The target is a YbaK/aminoacyl-tRNA synthetase-associated domain-containing protein from a Micrarchaeota archaeon.

Target sequence: MNEFEKKLADFISDNGINAEHLIFETSCHTVEEACASCGATPEDFVKNVSVVNKKTGEFMVAIVPGEKKLDWKKLYVLVGSRDLRMATSEEVLEKTGFPAGGTPSFGYAARFFIDNGVFEKKLVYSGGGSTFALTRVSTDEILRANQGTKADLAKD

Starting nanobody, numbered sequentially along the chain: QVQLQESGGGLVQAGGSLRLSCAASERTFSAYKMGWFRQAPGREREFLAQIHWLSGKTYYAESVKDRTTISRDNAKNTVYLEMNNLNADDTGIYFCAAGAQYSRDPGVGFDYWGQGTQVTVSS

The predicted pose of the binder on its target:
Amino acid sequence: MNEFEKKLADFISDNGINAEHLIFETSCHTVEEACASCGATPEDFVKNVSVVNKKTGEFMVAIVPGEKKLDWKKLYVLVGSRDLRMATSEEVLEKTGFPAGGTPSFGYAARFFIDNGVFEKKLVYSGGGSTFALTRVSTDEILRANQGTKADLAKD
Amino acid sequence: QVQLQESGGGLVQAGGSLRLSCAASERTFSAYKMGWFRQAPGREREFLAQIHWLSGKTYYAESVKDRTTISRDNAKNTVYLEMNNLNADDTGIYFCAAGAQYSRDPGVGFDYWGQGTQVTVSS
Repeated sequence: MNEFEKKLADFISDNGINAEHLIFETSCHTVEEACASCGATPEDFVKNVSVVNKKTGEFMVAIVPGEKKLDWKKLYVLVGSRDLRMATSEEVLEKTGFPAGGTPSFGYAARFFIDNGVFEKKLVYSGGGSTFALTRVSTDEILRANQGTKADLAKD
Repeated sequence: QVQLQESGGGLVQAGGSLRLSCAASERTFSAYKMGWFRQAPGREREFLAQIHWLSGKTYYAESVKDRTTISRDNAKNTVYLEMNNLNADDTGIYFCAAGAQYSRDPGVGFDYWGQGTQVTVSS
């Protein structure tokens, strides 16, 4: 287990999070690669989209179903700002303590938003702290662990 | 950015108690732990206590654990420090801190710091 995977495992254990932490020998950098590694489909995943407000520096994470894309217009309305952009890989590492492509749905401070469609599934895969890891966790447990706001965020 | 504001410092009699508060400025700040440190003049900053936001687990420095309590009010984004049976060695500037990136180790992984509040213990 590398340092990022261990950090997430420690968070899960210390906070009693009901999640499976899965480590693979093959890359899980993309949803497609993760599906190949665990034998699931994109509908079984969530994506953690890291967002920065260009003017304030506020760091946010929008969580959407793996088969869907973030609707930036819906996010602008929800946040009340058009000054939002995708975070860079450097910003993701700095703000979350996890590499891009491995960012989990919990275990770091951020303003979390969770698309209502995520809760159409009871159980999903999310980032596991590295590009070689996943978490398998209930959608209710994600909400409990990250204290996020439910909203409509995905493109139709 | 999270801004932390300490309050409740001042002059306290030896054998007395202190109760400090630390309010976080960001309502949506989801720090997974908050803590208290102190610094006497000319000395290094010393860890006192921390509390994990989600689990509520607490950790204390061995030197103060028998007379110190850290607690939180999540609705107010506020953490508290209570310390009893004060003596002159407890004089110093007390800092609130918050961790944005997880670290299991007590006293480690604090990214945001308050300005500090002075506590002076008189005999």

All structures and effects on binding here are computed, and none has been measured.

## Candidate 1

Q: What do Tyr32Phe in the binder's CDR1, Leu54Gly in CDR2 and Gln101Glu in CDR3 do together?

A: They are predicted to be highly damaging, so the start remains the working design. There, Tyr32 rests against target Phe11 and Tyr108, Leu54 against Asn15, Ile17 and Ala145, and Gln101 hydrogen-bonds to the Glu94 backbone. The candidate has no reliable pose, and no single change can be blamed.

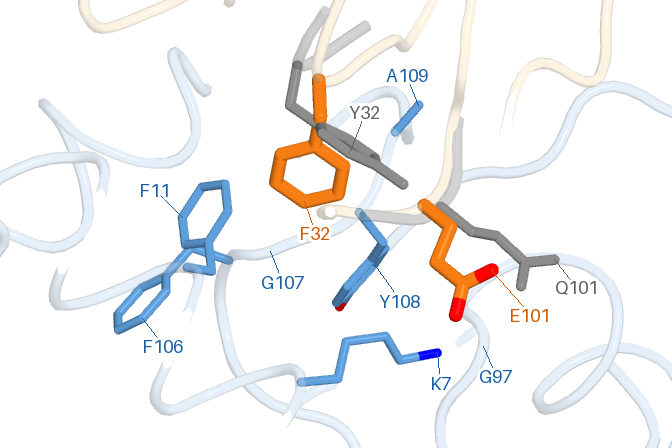
Tyr32Phe and Gln101Glu, overlaid on the earlier pose near target Phe11, Gly97 and Tyr108, with old side chains gray, new ones orange and target residues blue. Here and below, any dashes link polar atoms that lie close in one sampled model; only those that persist from model to model count as bonds in the text.

## Candidate 2

Q: How does Tyr32Gly fare alone?

A: It ranks better and becomes the working design. Glycine gives up the ring's packing and only grazes target Phe11, while binder Ser55 loses its backbone hydrogen bond to target Asn15. These losses do not explain the gain.

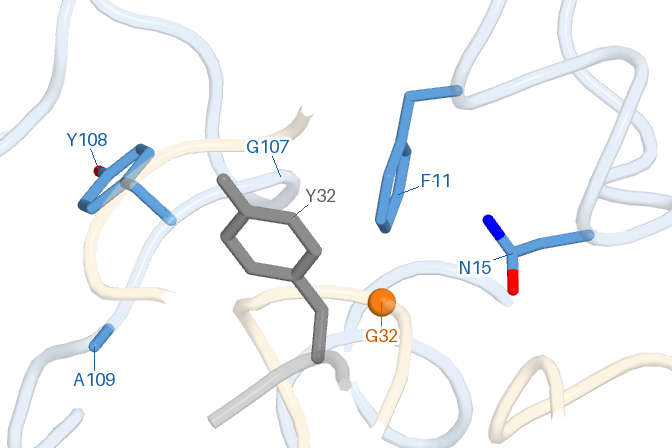
Tyr32Gly beside target Phe11 and Tyr108.

## Candidate 3

Q: What follows from pairing Gly32Ala with Arg104Lys in CDR3?

A: The pair ranks far worse and is dropped. Arg104 forms salt bridges with target Asp10 and Asp14, which lysine may not reproduce. Without a dependable pose, however, the added methyl at 32 is also suspect.

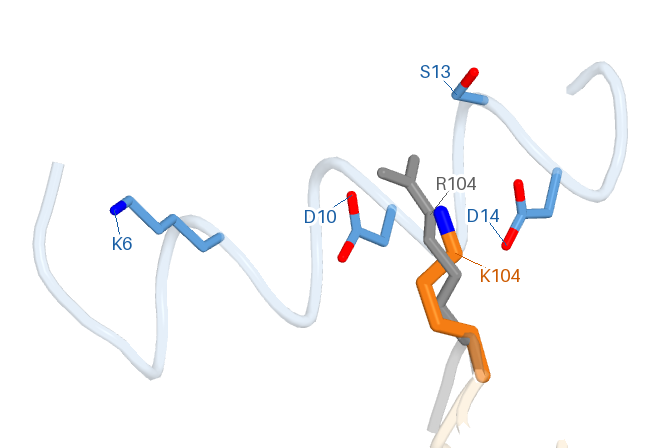
Arg104Lys near target Asp10 and Asp14.

## Candidate 4

Q: What does Arg104Asn do by itself?

A: It is expected to hurt badly, and arginine stays. No convincing complex emerges, plausibly because a short, neutral amide cannot replace the salt bridges to the target's aspartates.

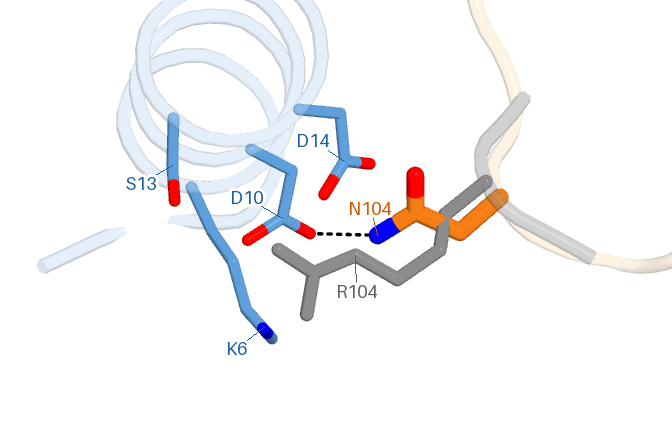
Arg104Asn near target Asp10 and Asp14.

## Candidate 5

Q: How do Ser30Val in CDR1 and His52Leu in CDR2 compare with the working design?

A: Together they are predicted to be beneficial, and both are kept. The old residues only brush the target, whereas Val30 packs against its Asn146 and Gln147, and Leu52 against its Asp14. Binder Ser55 also gains a hydrogen bond to target Asn15. The aliphatic side chains probably fit more closely, since even polar residues offer carbon surfaces, but neither change is isolated.

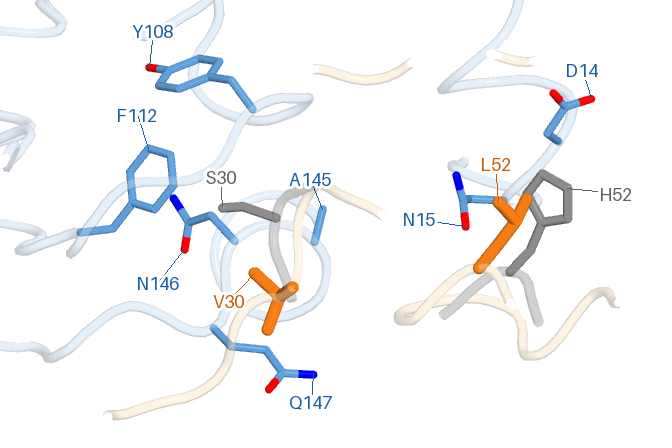
Ser30Val and His52Leu with target Asp14, Asn146 and Gln147.

## Candidate 6

Q: What happens when CDR3 takes Gln101Asn, Ser103Asn and Arg104Asn?

A: The set is predicted to be deleterious and is discarded. Gln101 reaches target Glu94, Thr96 and Gly97, but the shorter Asn101 merely skims Lys95 and Ala109. Asn104 trades the salt bridges for a hydrogen bond to Asp14, and position 103 has no stable contact either way. Binder Ala100 loses its backbone bond to target Ala109. A new salt bridge from binder Lys57 to Asp14 apparently fails to compensate.

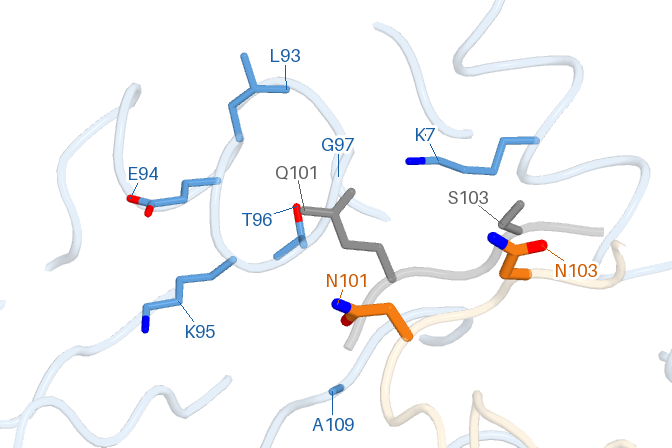
Gln101Asn and Ser103Asn with target Glu94, Lys95 and Ala109.

## Candidate 7

Q: What is the effect of Phe29Tyr, Leu54Tyr and Gly99Ala, one in each CDR?

A: The candidate ranks far worse and is set aside. In the working design, Phe29 lies against target Ala109, Leu54 against Asn15, Ile17 and Ala145, and Gly99 makes no lasting contact. Each replacement is larger, so crowding is possible, but the pose is too uncertain to tell.

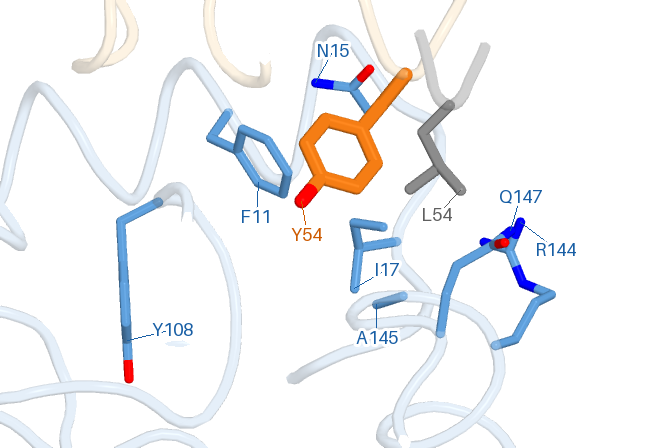
Leu54Tyr among target Asn15, Ile17 and Ala145.

## Candidate 8

Q: How does Arg104Asn fare with Val30 and Leu52 present?

A: It ranks worse and is not adopted. Asn104 still touches target Asp10, but the salt bridges are gone. Their value seems to exceed any repulsion between arginine and the target's nearby Lys6.

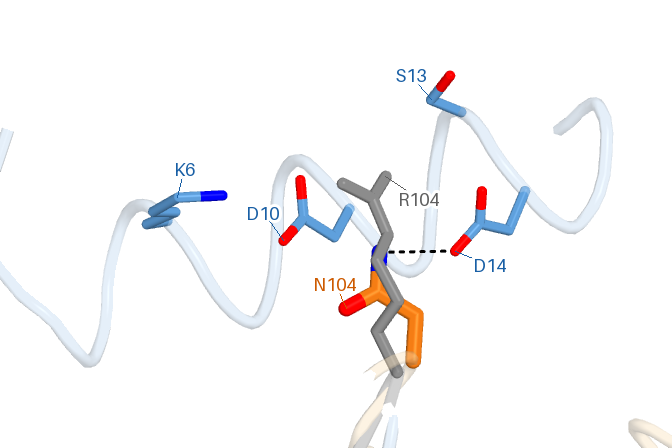
Arg104Asn with target Lys6, Asp10 and Asp14.

## Candidate 9

Q: What about Ser103Asn together with Arg104Asn?

A: This pair is predicted to be strongly deleterious, and neither is kept. Asn104 hydrogen-bonds to target Asp14 in place of the salt bridges. Position 103 has no steady partner before or after, so its contacts do not explain why the drop exceeds that of Arg104Asn alone.

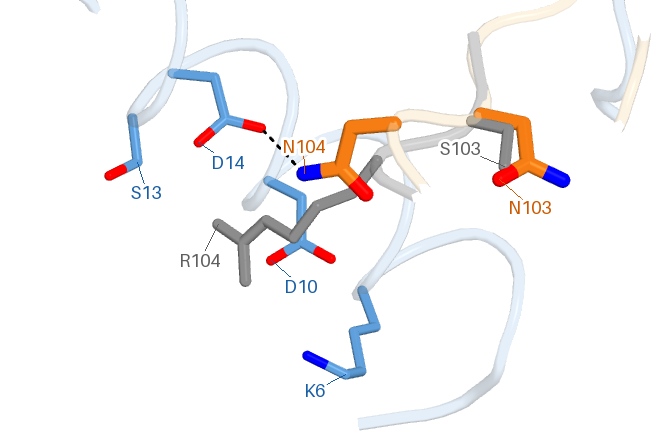
Ser103Asn and Arg104Asn near target Asp10 and Asp14.

## Candidate 10

Q: What does Arg104Lys do alone?

A: It is expected to hurt, so Arg104 remains. Lysine keeps the packing on target Asp10 and the salt bridge to Asp14, but loses the bridge to Asp10. Charge alone appears insufficient: arginine's broad guanidinium group can span two carboxylates a helical turn apart.

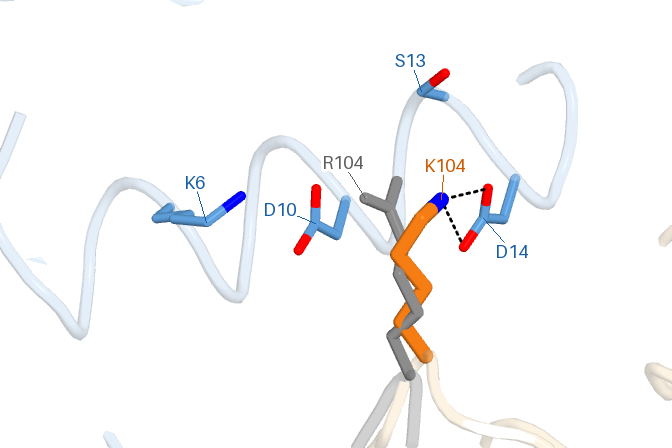
Arg104Lys beside target Asp10 and Asp14.

## Candidate 11

Q: How does the design respond to Tyr102Asn in CDR3?

A: The change is predicted to be severely damaging and is rejected. Tyr102 lies along the target helix at Asp10, Phe11 and Asp14, hydrogen-bonding to Asp14. With asparagine, no trustworthy pose is found, suggesting that a small amide cannot match the ring's surface and reach.

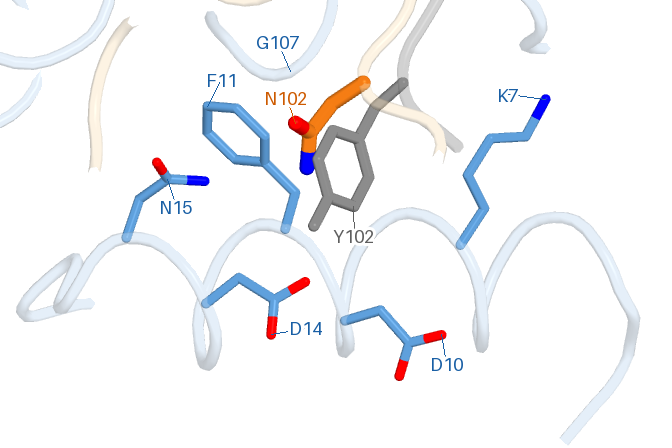
Tyr102Asn with target Asp10, Phe11 and Asp14.

## Candidate 12

Q: What results from Phe29Tyr plus Ser55Gly and Lys57Val in CDR2?

A: The combination ranks worse, leaving the working design unchanged. Tyr29 loses hold of target Ala109. Gly55 retains the backbone bond to Asn15 but lacks serine's side-chain bond and packing, while Val57 settles against Asp14, which lysine only grazed. Elsewhere, binder Ala100 loses its bond to Ala109, Gln101 switches its bond from target Glu94 to Lys95, and Tyr102 gains one to the Asp10 backbone. The losses presumably outweigh the gains.

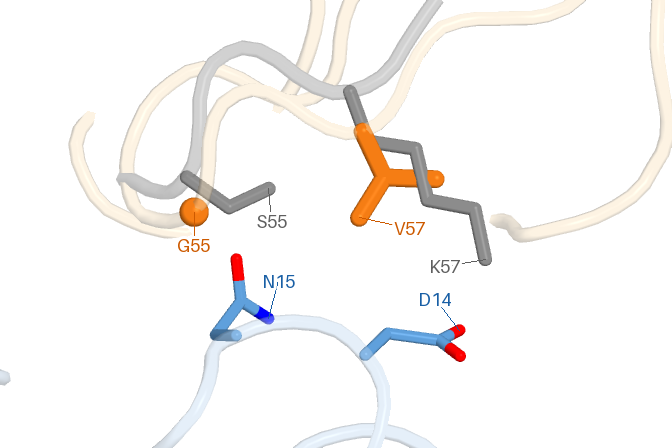
Ser55Gly and Lys57Val beside target Asp14 and Asn15.

## Candidate 13

Q: How do Gly32Tyr and the CDR3 changes Gln101Asn and Phe110Tyr perform together?

A: They are predicted to be highly advantageous, and all enter the working design. Tyr32 packs against target Ala109, where glycine had no stable contact. Asn101 leaves the target's Glu94, Thr96 and Gly97 to hydrogen-bond with Lys7. Binder position 110 has no steady contact in either form. Leu54 gains packing on target Phe11, while Ala100 loses its backbone bond to Ala109.

Removing Tyr32 helped earlier, and Asn101 appeared in a poorer candidate, so their value probably depends on their surroundings. No change can take sole credit.

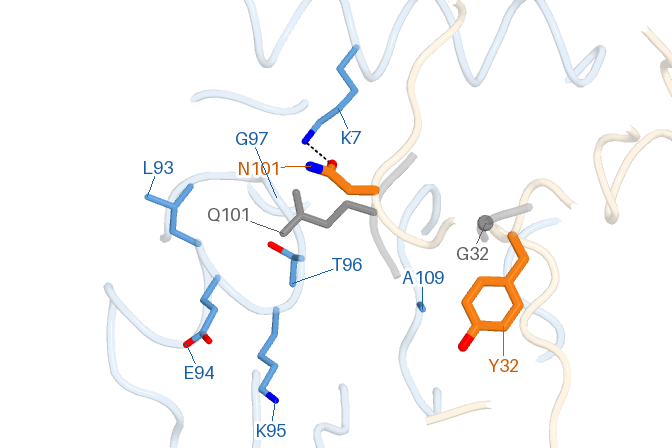
Gly32Tyr and Gln101Asn with target Lys7, Glu94 and Ala109.

## Candidate 14

Q: What does Leu54Tyr do on its own?

A: It ranks far worse, and leucine stays. Leu54 nestles among target Phe11, Asn15, Ile17 and Ala145, whereas tyrosine holds only Ala145, through packing and a bond to its backbone. The pose shifts: binder Val30 loses Gln147, and Ala31 loses Phe11 and Gly107, although Tyr32 gains Phe11 and Ala100 regains its bond to Ala109. The ring is probably too large for this mostly nonpolar site.

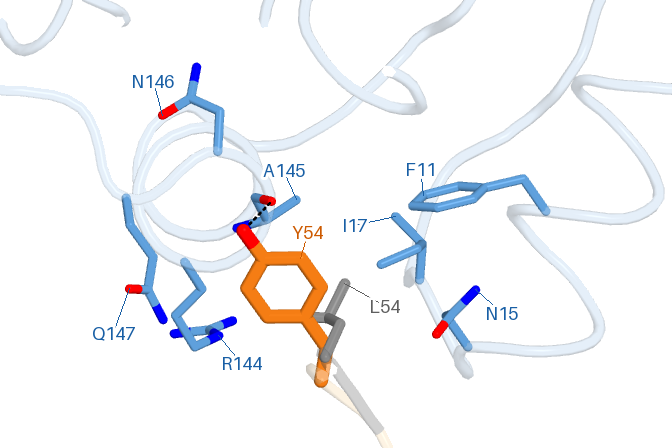
Leu54Tyr among target Phe11, Ile17 and Ala145.

## Candidate 15

Q: What comes of combining Val30Tyr with Arg104Asn?

A: The pair is expected to hurt greatly and is dropped. Tyr30 abandons target Asn146 and Gln147 and only brushes Ala109, while Asn104 scarcely reaches Asp10. The binder shifts, and its Ala31 loses Phe11, Gly107 and Tyr108, despite new hydrogen bonds from binder Ser55, Tyr59 and Ala100. Since Arg104Asn ranks worse alone, the share due to Tyr30 is unclear.

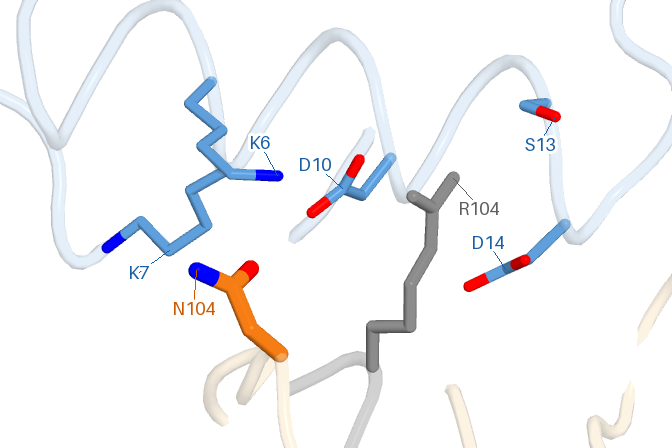
Arg104Asn near target Lys7, Asp10 and Asp14.

## What the predictions favor

The best design is candidate 13, which ranks far better than the start and has a confidently predicted interface. It carries Ser30Val, His52Leu, Gln101Asn and Phe110Tyr, with Tyr32 restored.

Final sequence: QVQLQESGGGLVQAGGSLRLSCAASERTFVAYKMGWFRQAPGREREFLAQILWLSGKTYYAESVKDRTTISRDNAKNTVYLEMNNLNADDTGIYFCAAGANYSRDPGVGYDYWGQGTQVTVSS

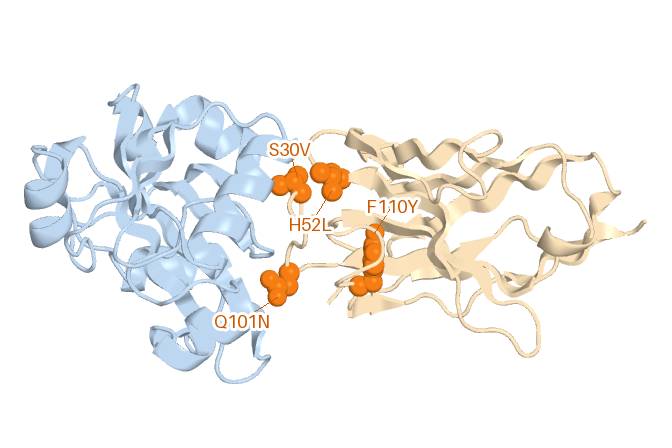
The final complex, with the target pale blue, the binder pale orange and side chains that differ from the start as orange spheres.

The predictions favor a binder that grips the target helix bearing Asp10, Phe11, Asp14 and Asn15. Single changes give the clearest support to arginine at binder position 104 for bridging both aspartates, tyrosine at 102 for packing and hydrogen bonding, and a moderately sized aliphatic residue, leucine, at 54.

Support for the rest comes from grouped changes and is less certain. Binder Leu52, Ser55 and Asn101 add packing and hydrogen bonds along the same helix. In CDR1, aromatic Phe29 and Tyr32 cover target Ala109, while compact Val30 meets Asn146 and Gln147.

The predictions disfavor lysine or asparagine at 104, asparagine at 102 and tyrosine at 54. More tentatively, they also argue against tyrosine at 29 or 30 and glycine at 54 or 55.